Scientist: The starting design is a 67-residue minibinder against a translation elongation factor-like protein from unclassified Elusimicrobiota, possibly just one domain of it.

Target: MTTKKDKNDANKKAGKPAGDLPRTPIADITPEQQIVGATFLGKVSHYFSHLHVFGVPLEAPLAVGDTIRVKGHTTDLTQKVEHMQVDHLSVQSAAPGETAAVQVADKVRPGDAVYKV

Starting binder: SNKGKKFVAYRVQEDDGIVYALFILEKDGTENFVAFTRSKKMMKKIVRRNLRKMPDIKLILRNGLTL

In silico complex, binder last:
Amino acid sequence: MTTKKDKNDANKKAGKPAGDLPRTPIADITPEQQIVGATFLGKVSHYFSHLHVFGVPLEAPLAVGDTIRVKGHTTDLTQKVEHMQVDHLSVQSAAPGETAAVQVADKVRPGDAVYKV
Amino acid sequence: SNKGKKFVAYRVQEDDGIVYALFILEKDGTENFVAFTRSKKMMKKIVRRNLRKMPDIKLILRNGLTL
């Protein structure tokens, strides 16, 4: 029997219809809304602090050579994707629906927004 | 061909369990991520696969890892 979650936790209804402008002050915008013109890739799901690697379930394509920006309360870094893994394989590209593991130069935190810039 | 590079495999305790990871150590001391897994058996496969692609590279095991 399948579970119908149609009215499950909609209390997290961060209404995200891509609106027009105007831009609100940064303090009122989620990190993914602060990056105009960049493609939202997803949110950091895990960070392995000893490996300097984070995981991101992708909502858009990512490839080695792309430039990403990771933004959160304490995080703002921009770097090129030099190496990434999907499903235990070093890969050159990853599709939406896959979780990419990406090496980063500095600390990130779960929940930080990741953009392709 | 890849003189001066080494594979380095780590066993690390993260908050939610043991993680195994493979990096390439470059001559300048930077370590470039290759892959990670939560399975020691999978790490053996990952290492073997990568050594086949780069047969002249030595493997270093760290943090008490044995494979």
């Amino acid at each position: 029997m399948t579970t119908k979650k149609d009215k499950n936790d909609a209390n997290k209804k961060a209404g995200k219809p891509a609106g027009d402008l105007p831009r609100t002050p940064i303090a009122d915008i989620t990190p993914e809304q602060q990056i105009v013109g960049a493609t939202f890739l997803g949110k950091v799901s895990h960070y392995f602090s000893h490996l300097h690697v984070f995981g991101v379930p992708l909502e858009a394509p990512l490839a080695v050579g792309d430039t990403i920006r990771v933004k959160g309360h304490t995080t703002d870094l921009t770097q090129k994707v030099e190496h990434m893994q999907v499903d235990h394989l070093s890969v050159q590209s990853a599709a939406p629906g896959e979780t990419a593991a990406v090496q980063v130069a500095d600390k990130v935190r779960p929940g930080d927004a990741v953009y392709k810039v | 061909s890849n003189k001066g590079k080494k594979f380095v495999a780590y066993r690390v305790q993260e908050d939610d369990g043991i993680v195994y990871a493979l990096f390439i150590l470059e001559k300048d001391g930077t370590e470039n991520f290759v892959a990670f897994t939560r399975s020691k058996k999978m790490m053996k496969k990952i290492v073997r696969r990568n050594l086949r692609k780069m047969p002249d590279i030595k493997l270093i095991l760290r943090n008490g890892l044995t494979l």

How does it sit?

Colleague: Its third strand makes backbone hydrogen bonds with target Gln85, His88 and Gln103. The first two strands cover target Phe48, His50 and Leu51, and a helix reaches target His88. All structures and outcomes here are model predictions, untested by experiment.

Scientist: Take binder Ala21 to Ser with Phe33 to Asn. Ala21 touches target Leu51, while Phe33 lies against target Val53, Gln85, Ala101 and Gln103.

Colleague: That mutant comes out behind the start in the prediction, with no reliable pose. Both swaps put polar groups against nonpolar surface, so either could be responsible.

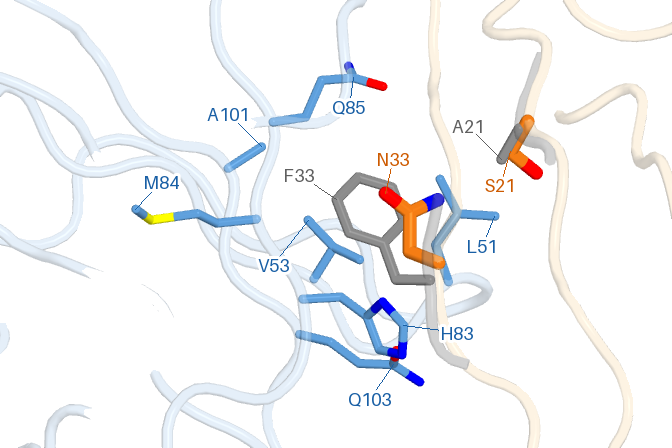
Phe33 to Asn and Ala21 to Ser near target Leu51, Val53 and Gln103, with old side chains gray, new ones orange and target residues blue. Dashes in these pictures mark polar contacts in a single prediction; only those that persist from model to model count as bonds in the text.

Scientist: What about Phe36 to Leu? This third-strand ring contacts target Phe48, Gln85 and Ala101.

Colleague: Predicted affinity is far higher, making this the incumbent. Leu36 nestles against target Phe48 and Val53 and keeps its backbone bonds, while binder Asn32 gains a hydrogen bond to target His83. The smaller, still hydrophobic side chain probably lets the strand settle better.

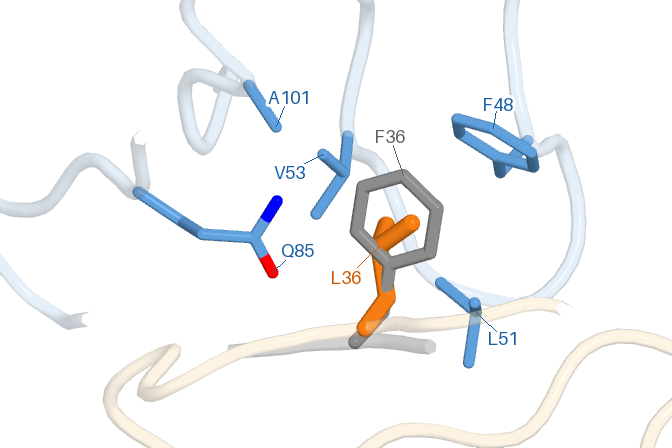
Phe36 to Leu beside target Phe48, Val53 and Gln85.

Scientist: Now Glu14 to Leu, Asp16 to Leu, Glu31 to Leu and Arg38 to Val. Glu14 touches target Phe48 and bonds to target Ser49's backbone, and Glu31 pairs with target Gln103 through its backbone. Loop residues Asp16 and Arg38 graze target His46, and Arg38 also target Phe48.

Colleague: It falls far behind the incumbent, and the model cannot place it confidently. Leucine cannot make Glu14's side-chain bond, which may matter, but four charges vanish together.

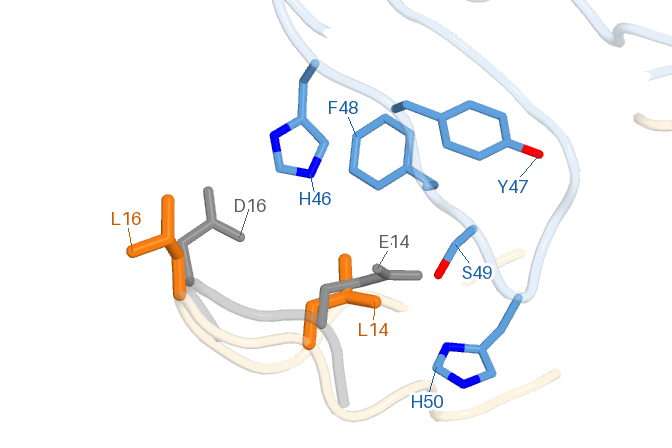
Glu14 to Leu and Asp16 to Leu, overlaid on the earlier pose near target His46, Phe48 and Ser49.

Scientist: And Leu36 to Ala, where the leucine meets target Phe48 and Val53?

Colleague: That is predicted to weaken binding greatly, and no dependable pose emerges. A methyl group probably leaves a gap, so this position seems to prefer an intermediate size.

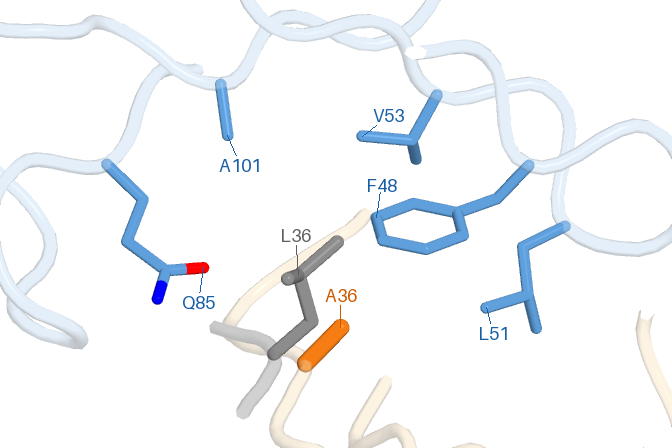
Leu36 to Ala near target Phe48 and Val53.

Scientist: Suppose Ala21 to Val and Phe23 to His? Both sit on the second strand, against target Leu51.

Colleague: The pair is far inferior by the score, with its placement uncertain. Valine may crowd the leucine, or histidine may be too polar a cover for it.

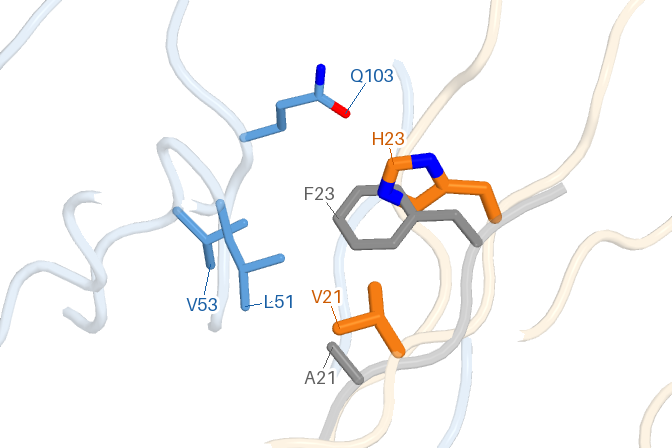
Phe23 to His and Ala21 to Val around target Leu51.

Scientist: How does Asn32 to His fare? The asparagine rests on target His83 and hydrogen-bonds to it.

Colleague: Predicted affinity is much lower. Histidine keeps both interactions, so the contacts don't explain the drop, though the ring's bulk might.

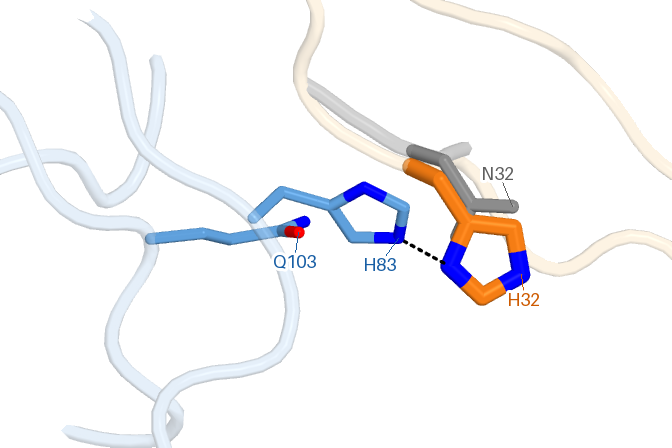
Asn32 to His beside target His83 and Gln103.

Scientist: Consider Gln13 to Arg, Phe23 to Ile, Phe33 to Tyr and Met42 to Lys. Gln13 brushes target His50, Phe23 covers target Leu51, Phe33 fills the patch around target Val53, and the helix's Met42 touches target His88.

Colleague: Together they are expected to hurt badly, and the pose becomes unreliable. Tyrosine's hydroxyl may not fit that patch, but the other swaps could equally be responsible.

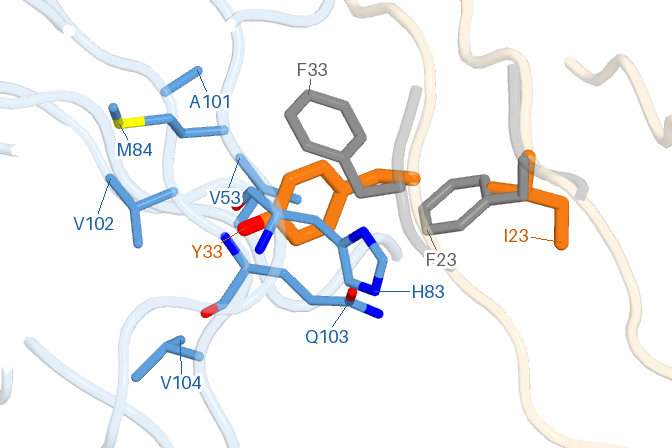
Phe33 to Tyr and Phe23 to Ile, overlaid on the earlier pose near target Val53, Ala101 and Gln103.

Scientist: What of Tyr10 to Phe, Gln13 to Met, Phe33 to Met and Arg49 to Leu? Tyr10 and Gln13 skim target Leu51 and His50 respectively, Phe33 occupies its patch, and Arg49 leans on target Leu89.

Colleague: This comes out far behind in the prediction, without a convincing pose. Flexible methionine may replace a flat ring poorly, although nothing isolates that swap.

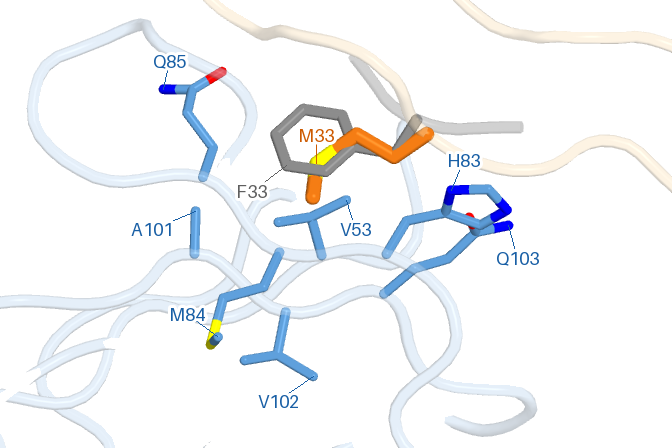
Phe33 to Met among target Val53, Met84, Ala101 and Gln103.

Scientist: Then Asn32 to Ser with Arg38 to Tyr? Asn32 bonds to target His83, and Arg38 only grazes target His46 and Phe48.

Colleague: This mutant is superior by the score and becomes the incumbent. Ser32 keeps the contact and bond with target His83, and Tyr38 lies against target Phe48. Binder Gln13 gains a backbone bond to target His50, which binder Glu14 now touches too. Either the compact serine or the added ring could be helping.

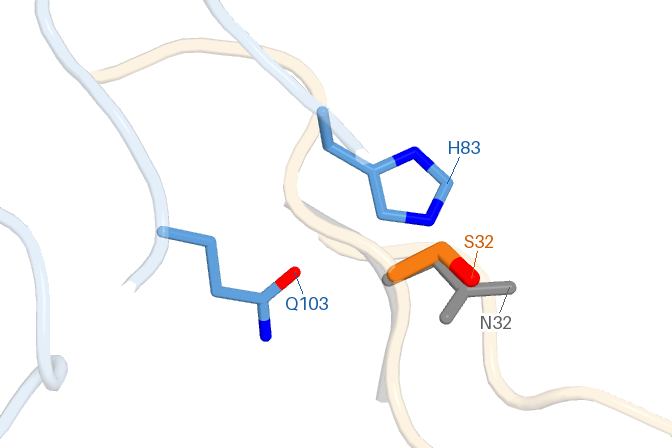
Asn32 to Ser beside target His83 and Gln103.

Scientist: Next, Ser32 to Gln, Tyr38 to Arg, Arg52 to Lys and Asp56 to Glu. The first two contact target His83 and Phe48 respectively, and the others make no lasting contact.

Colleague: Predicted affinity drops sharply. Gln32 still bonds to target His83, but Arg38 hardly reaches target Phe48. Binder Gln13 loses its bond to target His50, and binder Ala35 its contact with target His88. As with histidine, extra bulk at position 32 may contribute.

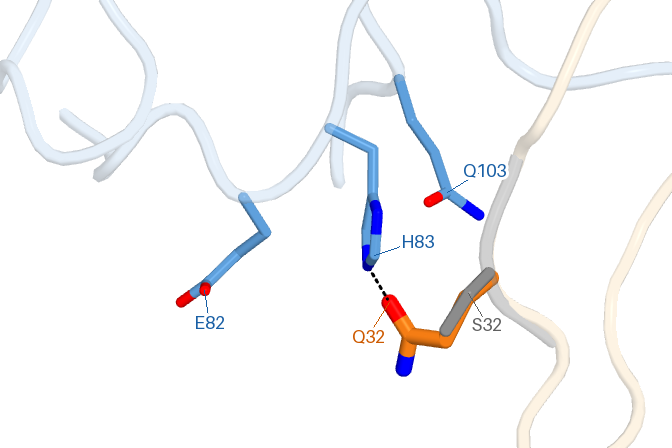
Ser32 to Gln near target Glu82, His83 and Gln103.

Scientist: How about Tyr10 to Lys, Val12 to Thr, Ser39 to Asp and Arg48 to Lys? Only Val12, on the first strand, has steady contacts, with target His50 and Leu51.

Colleague: The set is predicted to strengthen binding, and all four swaps carry forward. Thr12, shaped like valine, keeps both contacts, Lys10 brushes target Leu51, and Asp39 and Lys48 stay clear. Binder Glu14 loses a hydrogen bond to target Ser49, though it retains one to that residue's backbone. The contacts offer no clear reason for the gain.

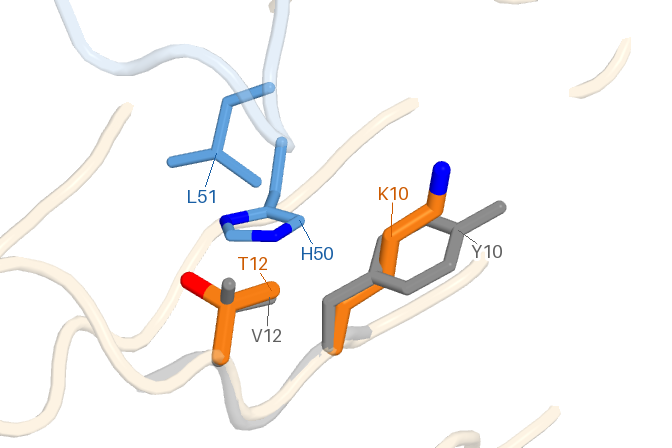
Val12 to Thr and Tyr10 to Lys near target His50 and Leu51, with the old binder overlaid on the new pose.

Scientist: And Lys10 to Ser with Glu14 to Met? Lys10 skims target Leu51. Glu14 touches target Phe48 and bonds to target Ser49's backbone and to target His50's backbone and side chain.

Colleague: The mutant is far inferior by the score and has no trustworthy pose. Methionine cannot reproduce the carboxylate's bonds to that loop, which I suspect matters more than the lysine's light touch.

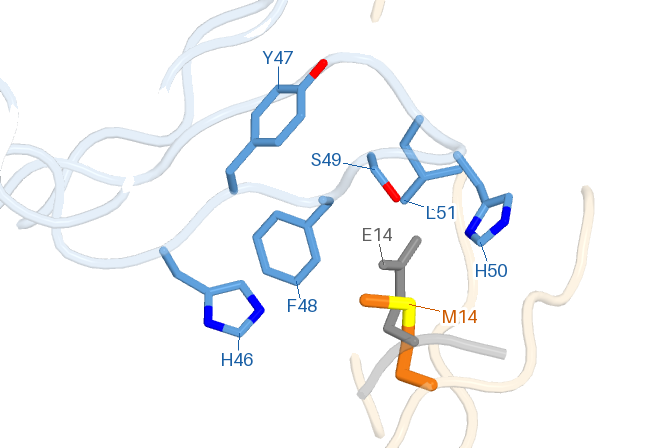
Glu14 to Met, overlaid on the earlier pose near target Phe48, Ser49 and His50.

Scientist: What does Tyr38 to Leu do alone? The ring sits against target Phe48.

Colleague: Predicted affinity is essentially unchanged, so the incumbent stays. Leu38 makes no steady contact, suggesting the ring is dispensable. That hints that Ser32 drives their joint gain, without proving it.

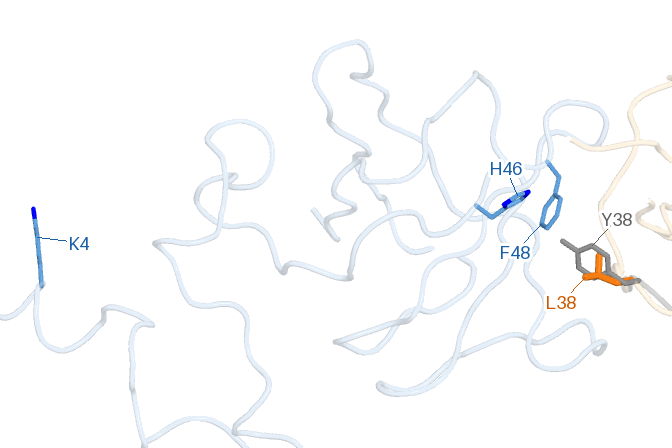
Tyr38 to Leu near target His46 and Phe48.

Scientist: Try Glu14 to Met, Asp16 to Gln, Leu36 to Ile and Met42 to Asp. Glu14 bonds to the target's His50 loop, Asp16 grazes target His46, Leu36 meets target Phe48 and Val53, and Met42 touches target His88.

Colleague: The prediction puts it far behind, with no settled pose. It sacrifices the glutamate's bonds and changes two hydrophobic contacts, so isoleucine cannot be judged separately.

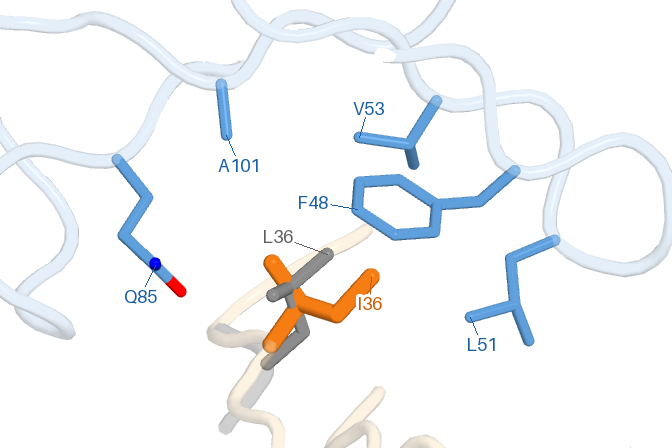
Leu36 to Ile near target Phe48 and Val53.

Scientist: What happens with Glu31 to Ser and Phe33 to Thr? Both bond through their backbones to target Gln103, and Phe33 also spans target Val53, Met84, Gln85 and Ala101.

Colleague: Predicted affinity is far lower, and the docking is uncertain. Backbone bonds need no particular side chain, so the lost ring seems the likelier cause.

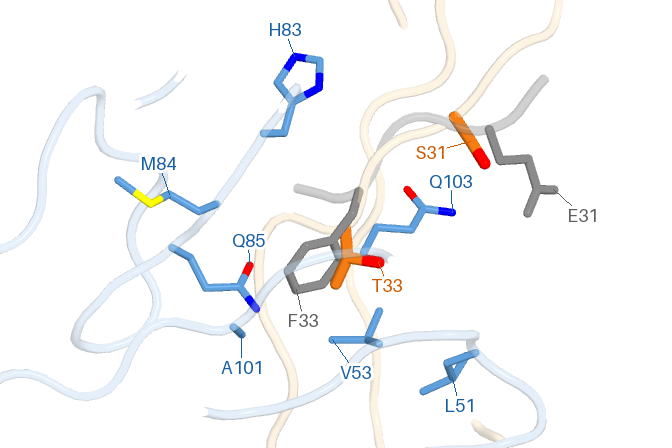
Phe33 to Thr and Glu31 to Ser near target Val53, Ala101 and Gln103.

Scientist: And Ala21 to Phe with Phe33 to Met? That changes the small residue against target Leu51 and the ring over target Val53.

Colleague: The combination is expected to hurt considerably, and the model finds no firm placement. Position 21 may lack room for a ring, or methionine may underfill the neighboring patch.

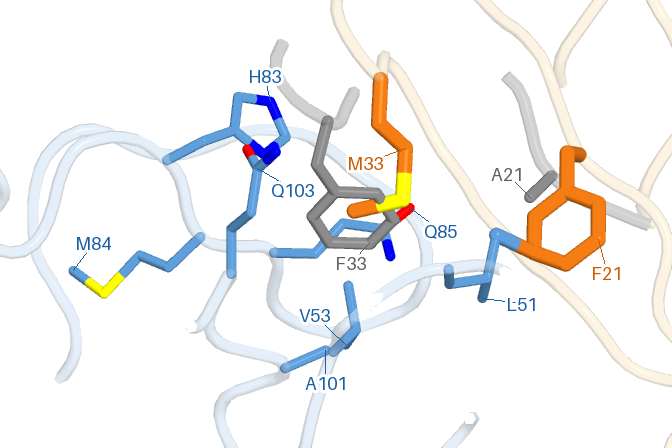
Phe33 to Met and Ala21 to Phe near target Leu51, Val53 and Ala101.

Scientist: Take Glu14 to Asp, Asp15 to Glu, Phe33 to Lys and Val34 to Ile. Glu14 holds the target's His50 loop, Asp15 has no steady partner, Phe33 covers its patch, and Val34 brushes target Gln85 and Ser90.

Colleague: By the score it is much inferior, again lacking a reliable pose. Lysine would bring charge onto largely nonpolar surface, and aspartate may be too short for the loop.

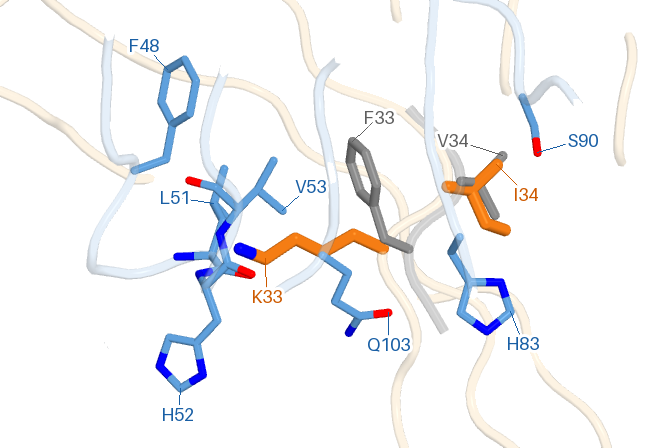
Phe33 to Lys and Val34 to Ile, overlaid on the earlier pose near target Val53, Ser90 and Gln103.

Scientist: How about Gly17 to Glu and Phe23 to Gln, both on the second strand? Gly17 has no regular contact, while Phe23 covers target Leu51.

Colleague: They are predicted to weaken binding substantially, leaving the pose in doubt. Glutamine probably shields the leucine poorly, and replacing glycine could strain the nearby turn.

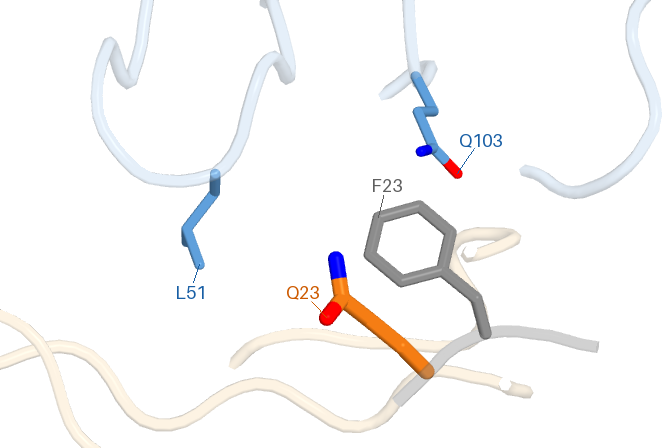
Phe23 to Gln near target Leu51 and Gln103.

Scientist: And Lys10 to Ile with Ala35 to Ser? Lys10 grazes target Leu51, and Ala35 tucks against target Gln85 and His88.

Colleague: It comes out well behind in the prediction. Ile10 makes no steady contact. Ser35 bonds to target Gln85 and to target His88's backbone, while binder Arg49 loses its bond to that backbone. The new bonds may not repay the cost of burying a hydroxyl, though either swap could be responsible.

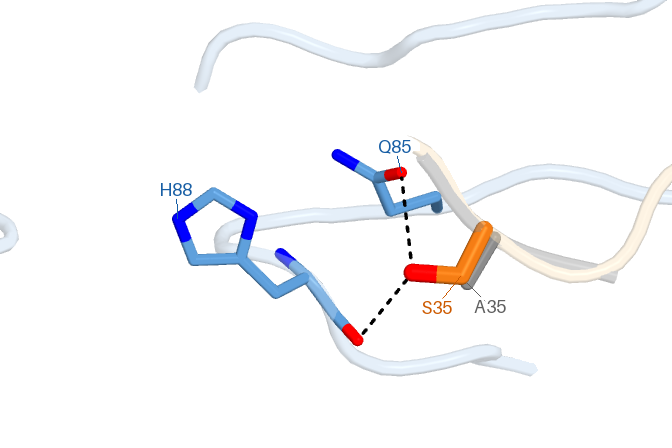
Ala35 to Ser beside target Gln85 and His88.

Scientist: Which design is best overall?

Colleague: The incumbent carrying Tyr10 to Lys, Val12 to Thr, Asn32 to Ser, Phe36 to Leu, Arg38 to Tyr, Ser39 to Asp and Arg48 to Lys. Its predicted affinity is far above the start's, and its interface is confidently modelled.

Final binder: SNKGKKFVAKRTQEDDGIVYALFILEKDGTESFVALTYDKKMMKKIVKRNLRKMPDIKLILRNGLTL

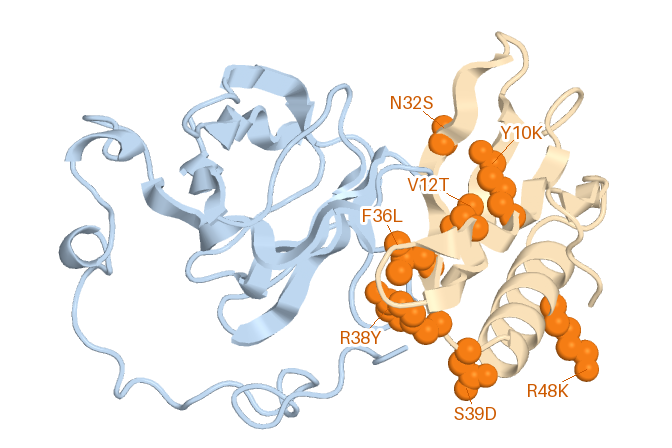
The final complex, with the target pale blue, the binder pale orange and side chains that differ from the start as orange spheres.

Scientist: So what does this target want?

Colleague: The predictions favor a binder strand bonded through its backbone to target Gln85 and Gln103. Single swaps give the firmest lessons: binder position 36 prefers leucine to phenylalanine or alanine against target Phe48 and Val53, position 32 disfavors histidine beside target His83, and position 38 can do without its ring.

Combined swaps suggest keeping a small polar residue at 32, Phe33 over target Val53 and Ala101, Ala21 and Phe23 around target Leu51, and Glu14 bonded to target Ser49 and His50. Binder Ala35, Met42 and Arg49 complete the interface at target His88. The predictions argue against putting polar or charged groups in place of Phe23 or Phe33, enlarging the small residues at 21, 32 and 35, or trading Glu14 for a hydrophobic side chain.